Interviewer: The target is a DUF1883 domain-containing protein from Enterobacter bugandensis: MDNVVAEKLFLKENDGVRVNSNDRCAIFLLNDFELNSFISALKRGMLTPVYQSTPVEVFSPSSEIWNVVICFQGAARKIRFNMERIESLD

The starting nanobody, numbered sequentially along its chain, is: QVQLQESGGGLVQPGGSLRLSCSASGSTFGIYIMGWYRQALGKQRELVANININGVTRYIDSVKGRFTISRDNAKNMVYLQMNSLKPEDTAVYFCNAIKQLGRGFIQQESYWGQGTQVTVSS

Designer: All structures and binding changes here are computed predictions, unconfirmed by measurement.

Interviewer: How does R58W+Q100V+Q107F fare?

Designer: It is predicted to be severely damaging, with no reliable pose. In the parent sequence, CDR2's Arg58 forms a salt bridge with target Asp15 and hydrogen bonds to the backbone of Asn14 and Glu87. In CDR3, Gln107 bonds to the target's Val50 backbone, while Gln100 only grazes the surface. The aromatic replacements probably sacrifice those polar links, but no edit can be singled out.

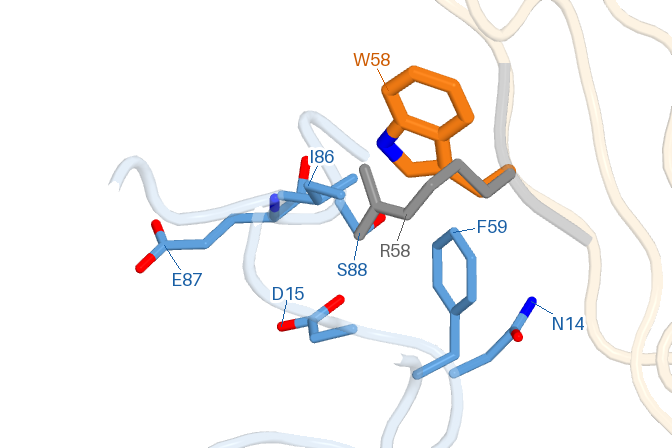
R58W overlaid on the parent pose near target Asn14, Asp15 and Glu87, with the old side chain gray, the new orange and target residues blue. These views use one predicted model apiece and draw its polar contacts as dashes; a bond that most other predictions lack is treated as absent in the text.

Interviewer: And T57S+R58P+I98V?

Designer: This design scores far below the parent sequence and cannot be placed confidently. Binder Thr57 hardly meets the target, whereas CDR3's Ile98 rests on target Phe59. Proline removes Arg58's charge and constrains the backbone, a plausible but unisolated cause.

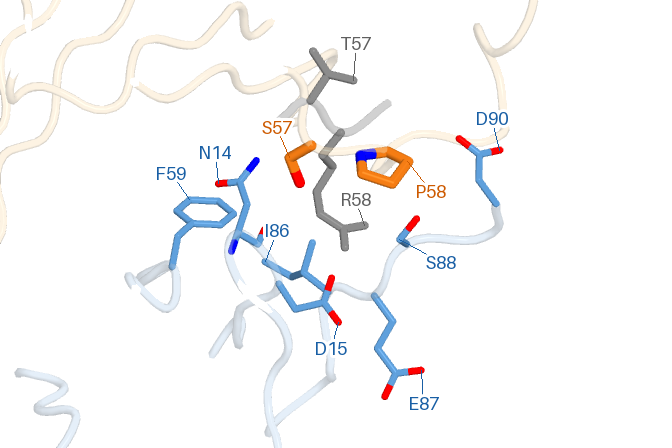
R58P and T57S overlaid on the parent pose near target Asn14, Asp15 and Glu87.

Interviewer: What about Q108L?

Designer: It is predicted to be very damaging, leaving the pose uncertain. Gln108 in CDR3 lies against target Val58 and hydrogen bonds to the Phe59 backbone, a bond that leucine's side chain cannot make.

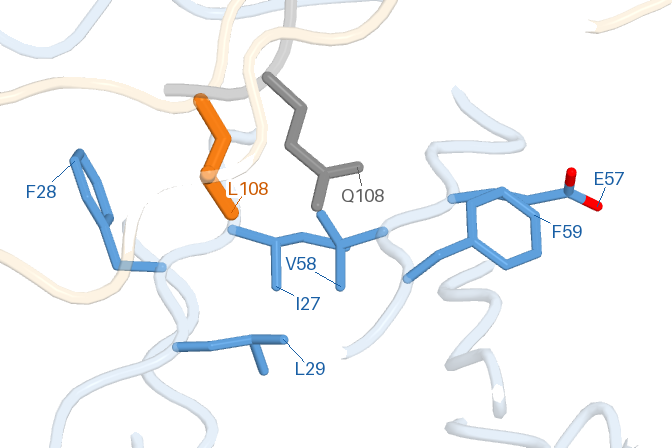
Q108L among target Ile27, Leu29, Val58 and Phe59.

Interviewer: What does G104R do?

Designer: It is predicted to be advantageous and joins the parent sequence. This CDR3 glycine skims target Phe28, Leu29, Leu30 and Glu34, while arginine only brushes Ser37. Nearby, binder Phe105 trades target Glu34 for Phe28, and Gln108 gains a backbone hydrogen bond to target Gln52. The benefit may come from the loop settling differently.

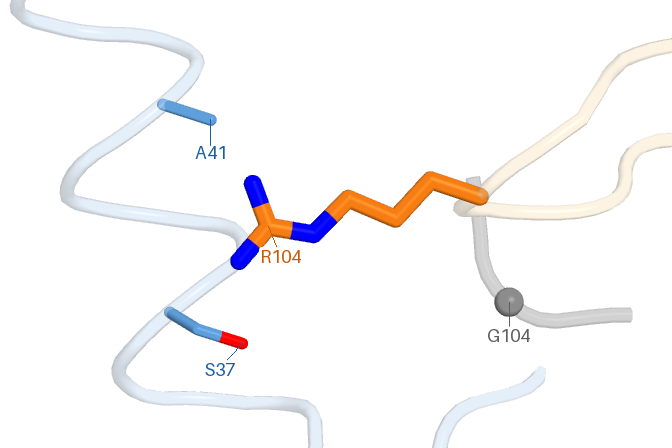
G104R near target Ser37 and Ala41, with the earlier binder overlaid on the new pose.

Interviewer: How about N52V?

Designer: It scores far below the parent sequence, without a dependable pose. Asn52 in CDR2 hydrogen bonds to target Glu13 and leans on Asn14. Valine is similar in size but nonpolar, so it probably leaves that carboxylate short of a partner.

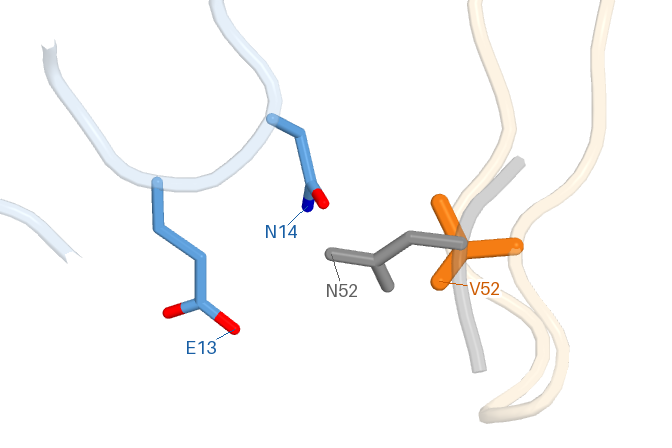
N52V beside target Glu13 and Asn14.

Interviewer: And Q108L, now with Arg104 present?

Designer: Again the prediction is severely damaging, and the pose is unresolved. Here Gln108 engages target Gln52 as well as Val58 and the Phe59 backbone. In this background, leucine apparently cannot make up for the missing amide.

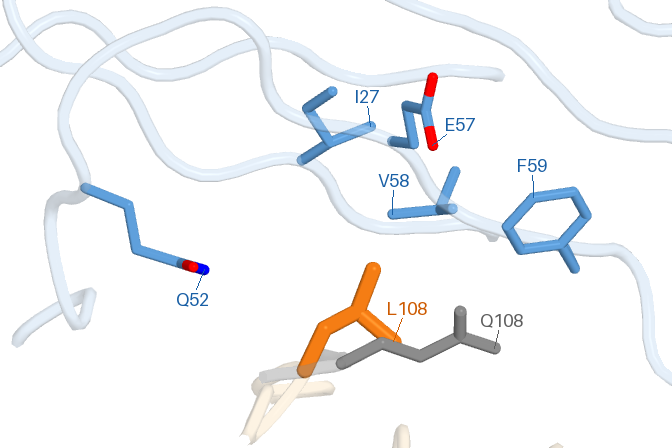
Q108L overlaid on the parent pose near target Gln52, Val58 and Phe59.

Interviewer: What happens with V56K?

Designer: It scores below the parent sequence. At this CDR2 position, both valine and lysine sit against target Glu13 and Asn14 and make a backbone hydrogen bond to Asn14. Lysine gains no salt bridge despite the nearby acid, and the contacts leave the drop unexplained.

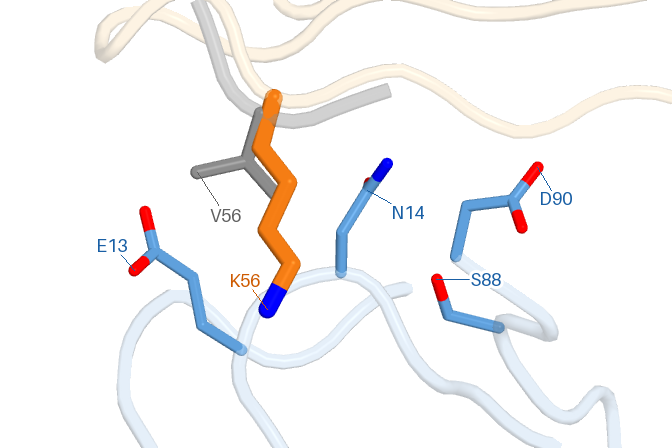
V56K near target Glu13, Asn14, Ser88 and Asp90.

Interviewer: Where does N50D+R58Y+F105W land?

Designer: Far below the parent sequence, with no trustworthy pose. In that parent, CDR2's Asn50 hydrogen bonds to target Asn14, Arg58 engages target Ile86 and Glu87, and CDR3's Phe105 nestles among target Phe28, Ser37, Phe38 and Leu47. Adding an acid and removing a base near an acidic patch may be costly, though the edits are inseparable here.

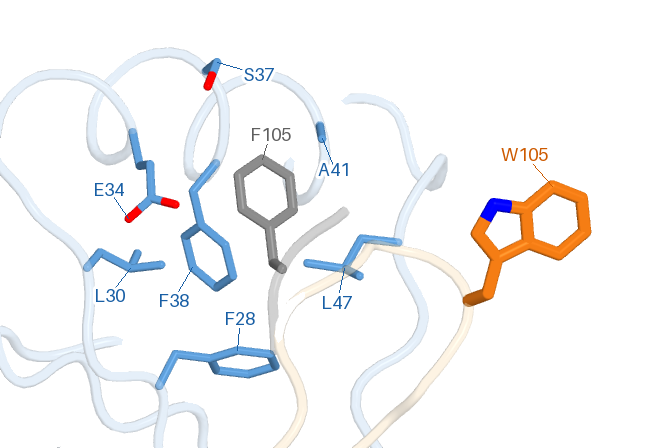
F105W overlaid on the parent pose among target Phe28, Ser37, Phe38 and Leu47.

Interviewer: What about E109A?

Designer: It is predicted to be strongly damaging. Glu109 in CDR3 only grazes target Val50 and Gln52, and alanine still grazes Gln52. Elsewhere, framework Lys64 loses its salt bridge to target Asp90. That hints at a shift of the whole binder, since the local contacts explain little.

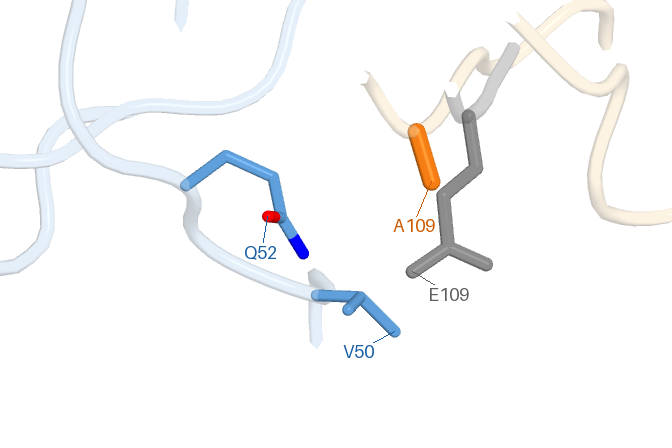
E109A near target Val50 and Gln52.

Interviewer: And F105W by itself?

Designer: That design scores below the parent sequence. Tryptophan keeps target Ser37, Phe38 and Leu47 and reaches Leu30, Glu34 and Ala41, but gives up Phe28. Binder Gln108 also loses its bond to target Gln52. The larger ring may displace the loop, so touching more surface need not help.

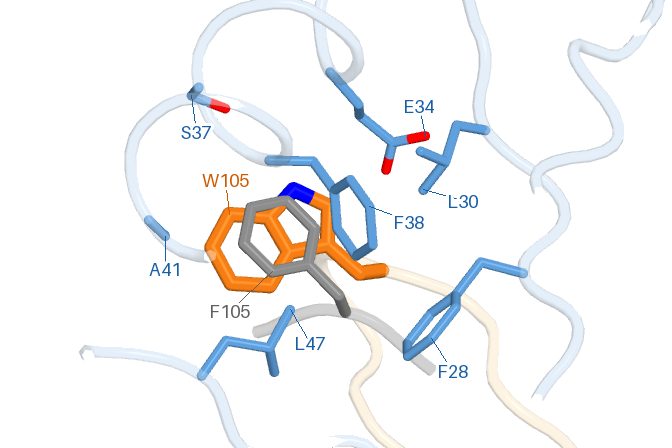
F105W among target Phe28, Leu30, Glu34, Phe38 and Ala41.

Interviewer: How does I106L compare?

Designer: It is predicted to be damaging. Either CDR3 side chain makes only glancing contact with target Phe28 and Leu29, so the contacts offer no explanation. Isoleucine's preference for an extended backbone might matter.

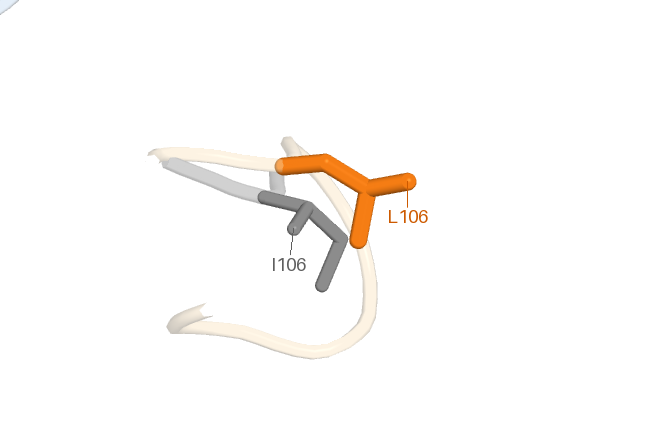
I106L, with no target residue close enough to be drawn.

Interviewer: What comes of Y32N+Q108L+E109A?

Designer: The combination is predicted to be advantageous and becomes the parent sequence. Binder Leu108 gives up glutamine's bonds to target Gln52 and Phe59, packs against Leu29 and Val58, and pairs backbone to backbone with Ile27. Binder Ile106 pairs likewise with target Leu29, suggesting that CDR3 now runs along that strand. Binder Ile98 and Phe105 pick up target Val58 and Glu34 respectively, while Asn52 stops leaning on target Asn14.

Ala109 remains peripheral, and CDR1's Asn32 just brushes target Pro61, where tyrosine had no steady contact. Q108L and E109A are each strongly damaging alone in the predictions, and Y32N is never isolated, so the credit belongs to the set.

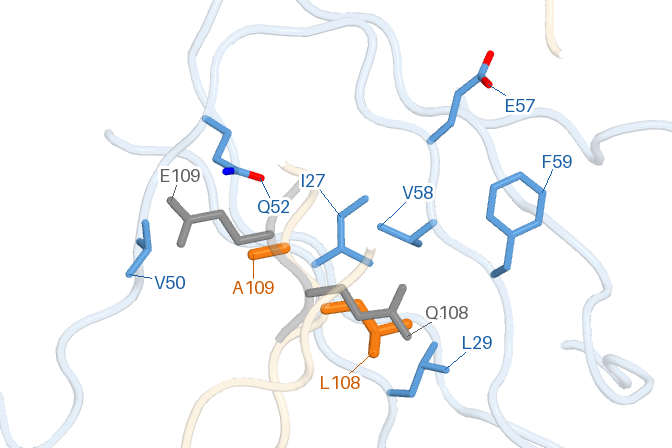
Q108L and E109A near target Ile27, Leu29, Gln52 and Val58.

Interviewer: What about Q107L?

Designer: It falls far below the parent sequence and has no convincing pose. Gln107 lies against target Ala26, Phe28 and Val50 while hydrogen bonding to the Val50 backbone. Leucine offers bulk without that bond, as does phenylalanine in the earlier combination, so the amide probably matters.

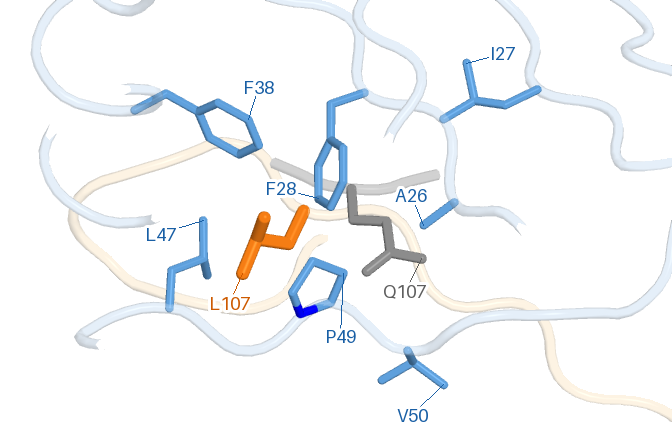
Q107L among target Ala26, Phe28 and Val50.

Interviewer: And I33V?

Designer: It scores above the parent sequence and is carried forward. Both CDR1 side chains rest on target Phe59, so the contacts do not account for the gain. Being a little smaller, valine may fit that ring more comfortably.

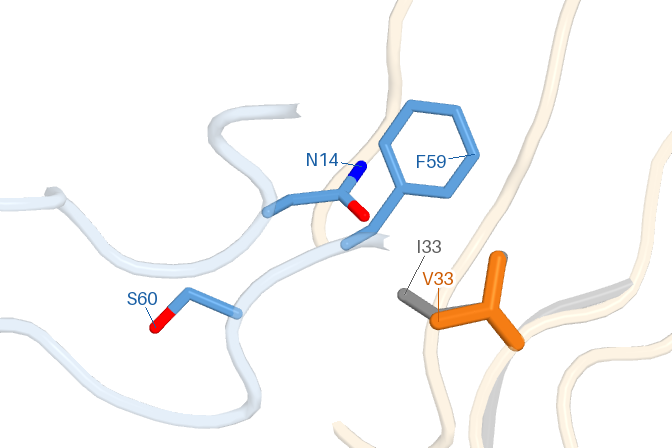
I33V near target Asn14, Phe59 and Ser60.

Interviewer: What does R104E do?

Designer: It is predicted to be tolerated, scoring about level with the parent sequence, which keeps arginine. Both residues merely skim target Glu34 and Ser37. Since reversing the charge changes little, the earlier gain probably owes more to replacing flexible glycine than to adding positive charge.

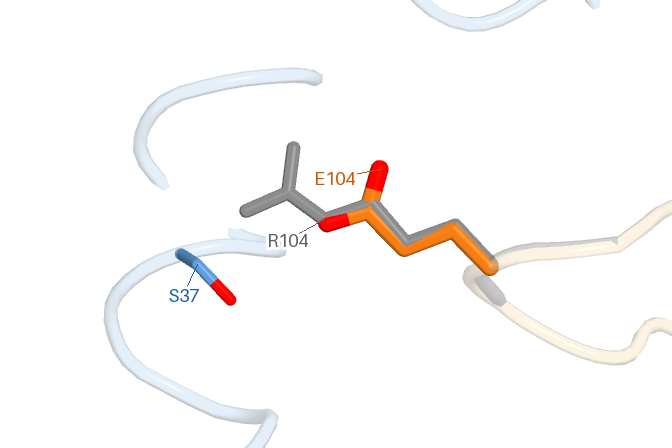
R104E near target Ser37.

Interviewer: How does L108I fare?

Designer: The predicted effect is severely damaging. Isoleucine keeps the backbone bond to target Ile27 and the packing with Leu29 and Val58, but binder Ile98 loses touch with Val58. Branching closer to the backbone may disturb this cluster, although the contacts hardly explain so large a drop.

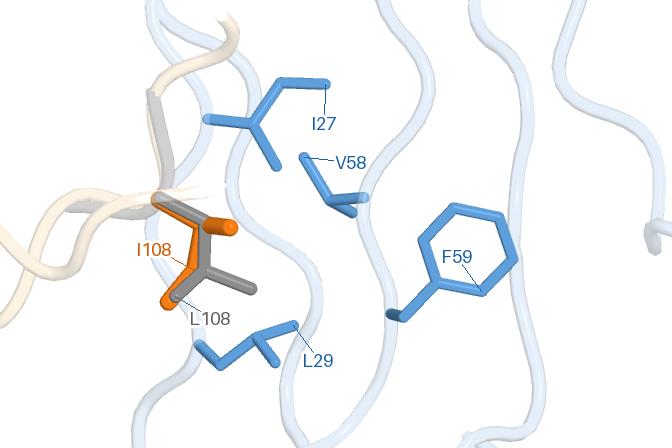
L108I among target Ile27, Leu29, Val58 and Phe59.

Interviewer: Which design is best overall?

Designer: The one carrying Y32N+I33V+G104R+Q108L+E109A, which scores far above the start and has a confidently predicted interface. Its sequence is: QVQLQESGGGLVQPGGSLRLSCSASGSTFGINVMGWYRQALGKQRELVANININGVTRYIDSVKGRFTISRDNAKNMVYLQMNSLKPEDTAVYFCNAIKQLGRRFIQLASYWGQGTQVTVSS

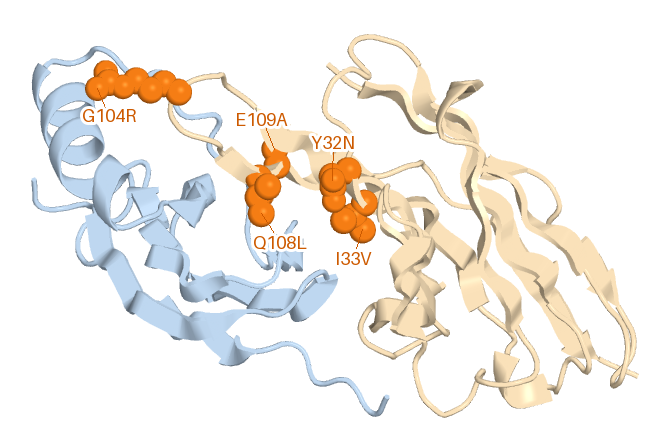
The final complex, with the target pale blue, the binder pale orange and side chains differing from the start as orange spheres.

Interviewer: What does this target want from a binder?

Designer: The predictions favor polar partners for target Glu13, Asn14 and Asp15, supplied by the binder's Asn50, Asn52, Asn54 and Arg58, with compact Val56 alongside. Framework Tyr37 bonds to target Glu57, and Lys64 pairs with target Asp90. Target Phe59 takes aliphatic side chains, the binder's Val33, Leu47 and Ile98.

In CDR3, they favor phenylalanine at 105 against target Phe28 and Phe38, glutamine at 107 for the target's Val50 backbone, and backbone pairing from Ile106 and Leu108 to target Leu29 and Ile27. Leucine at 108 is favored only in the design that also has Asn32 and Ala109, while position 104 accepts either charge.

They disfavor nonpolar replacements at binder positions 52 and 107, lysine at 56, tryptophan at 105, and swapping leucine and isoleucine at 106 or 108. Every design replacing Arg58 also scores poorly, though always alongside other edits.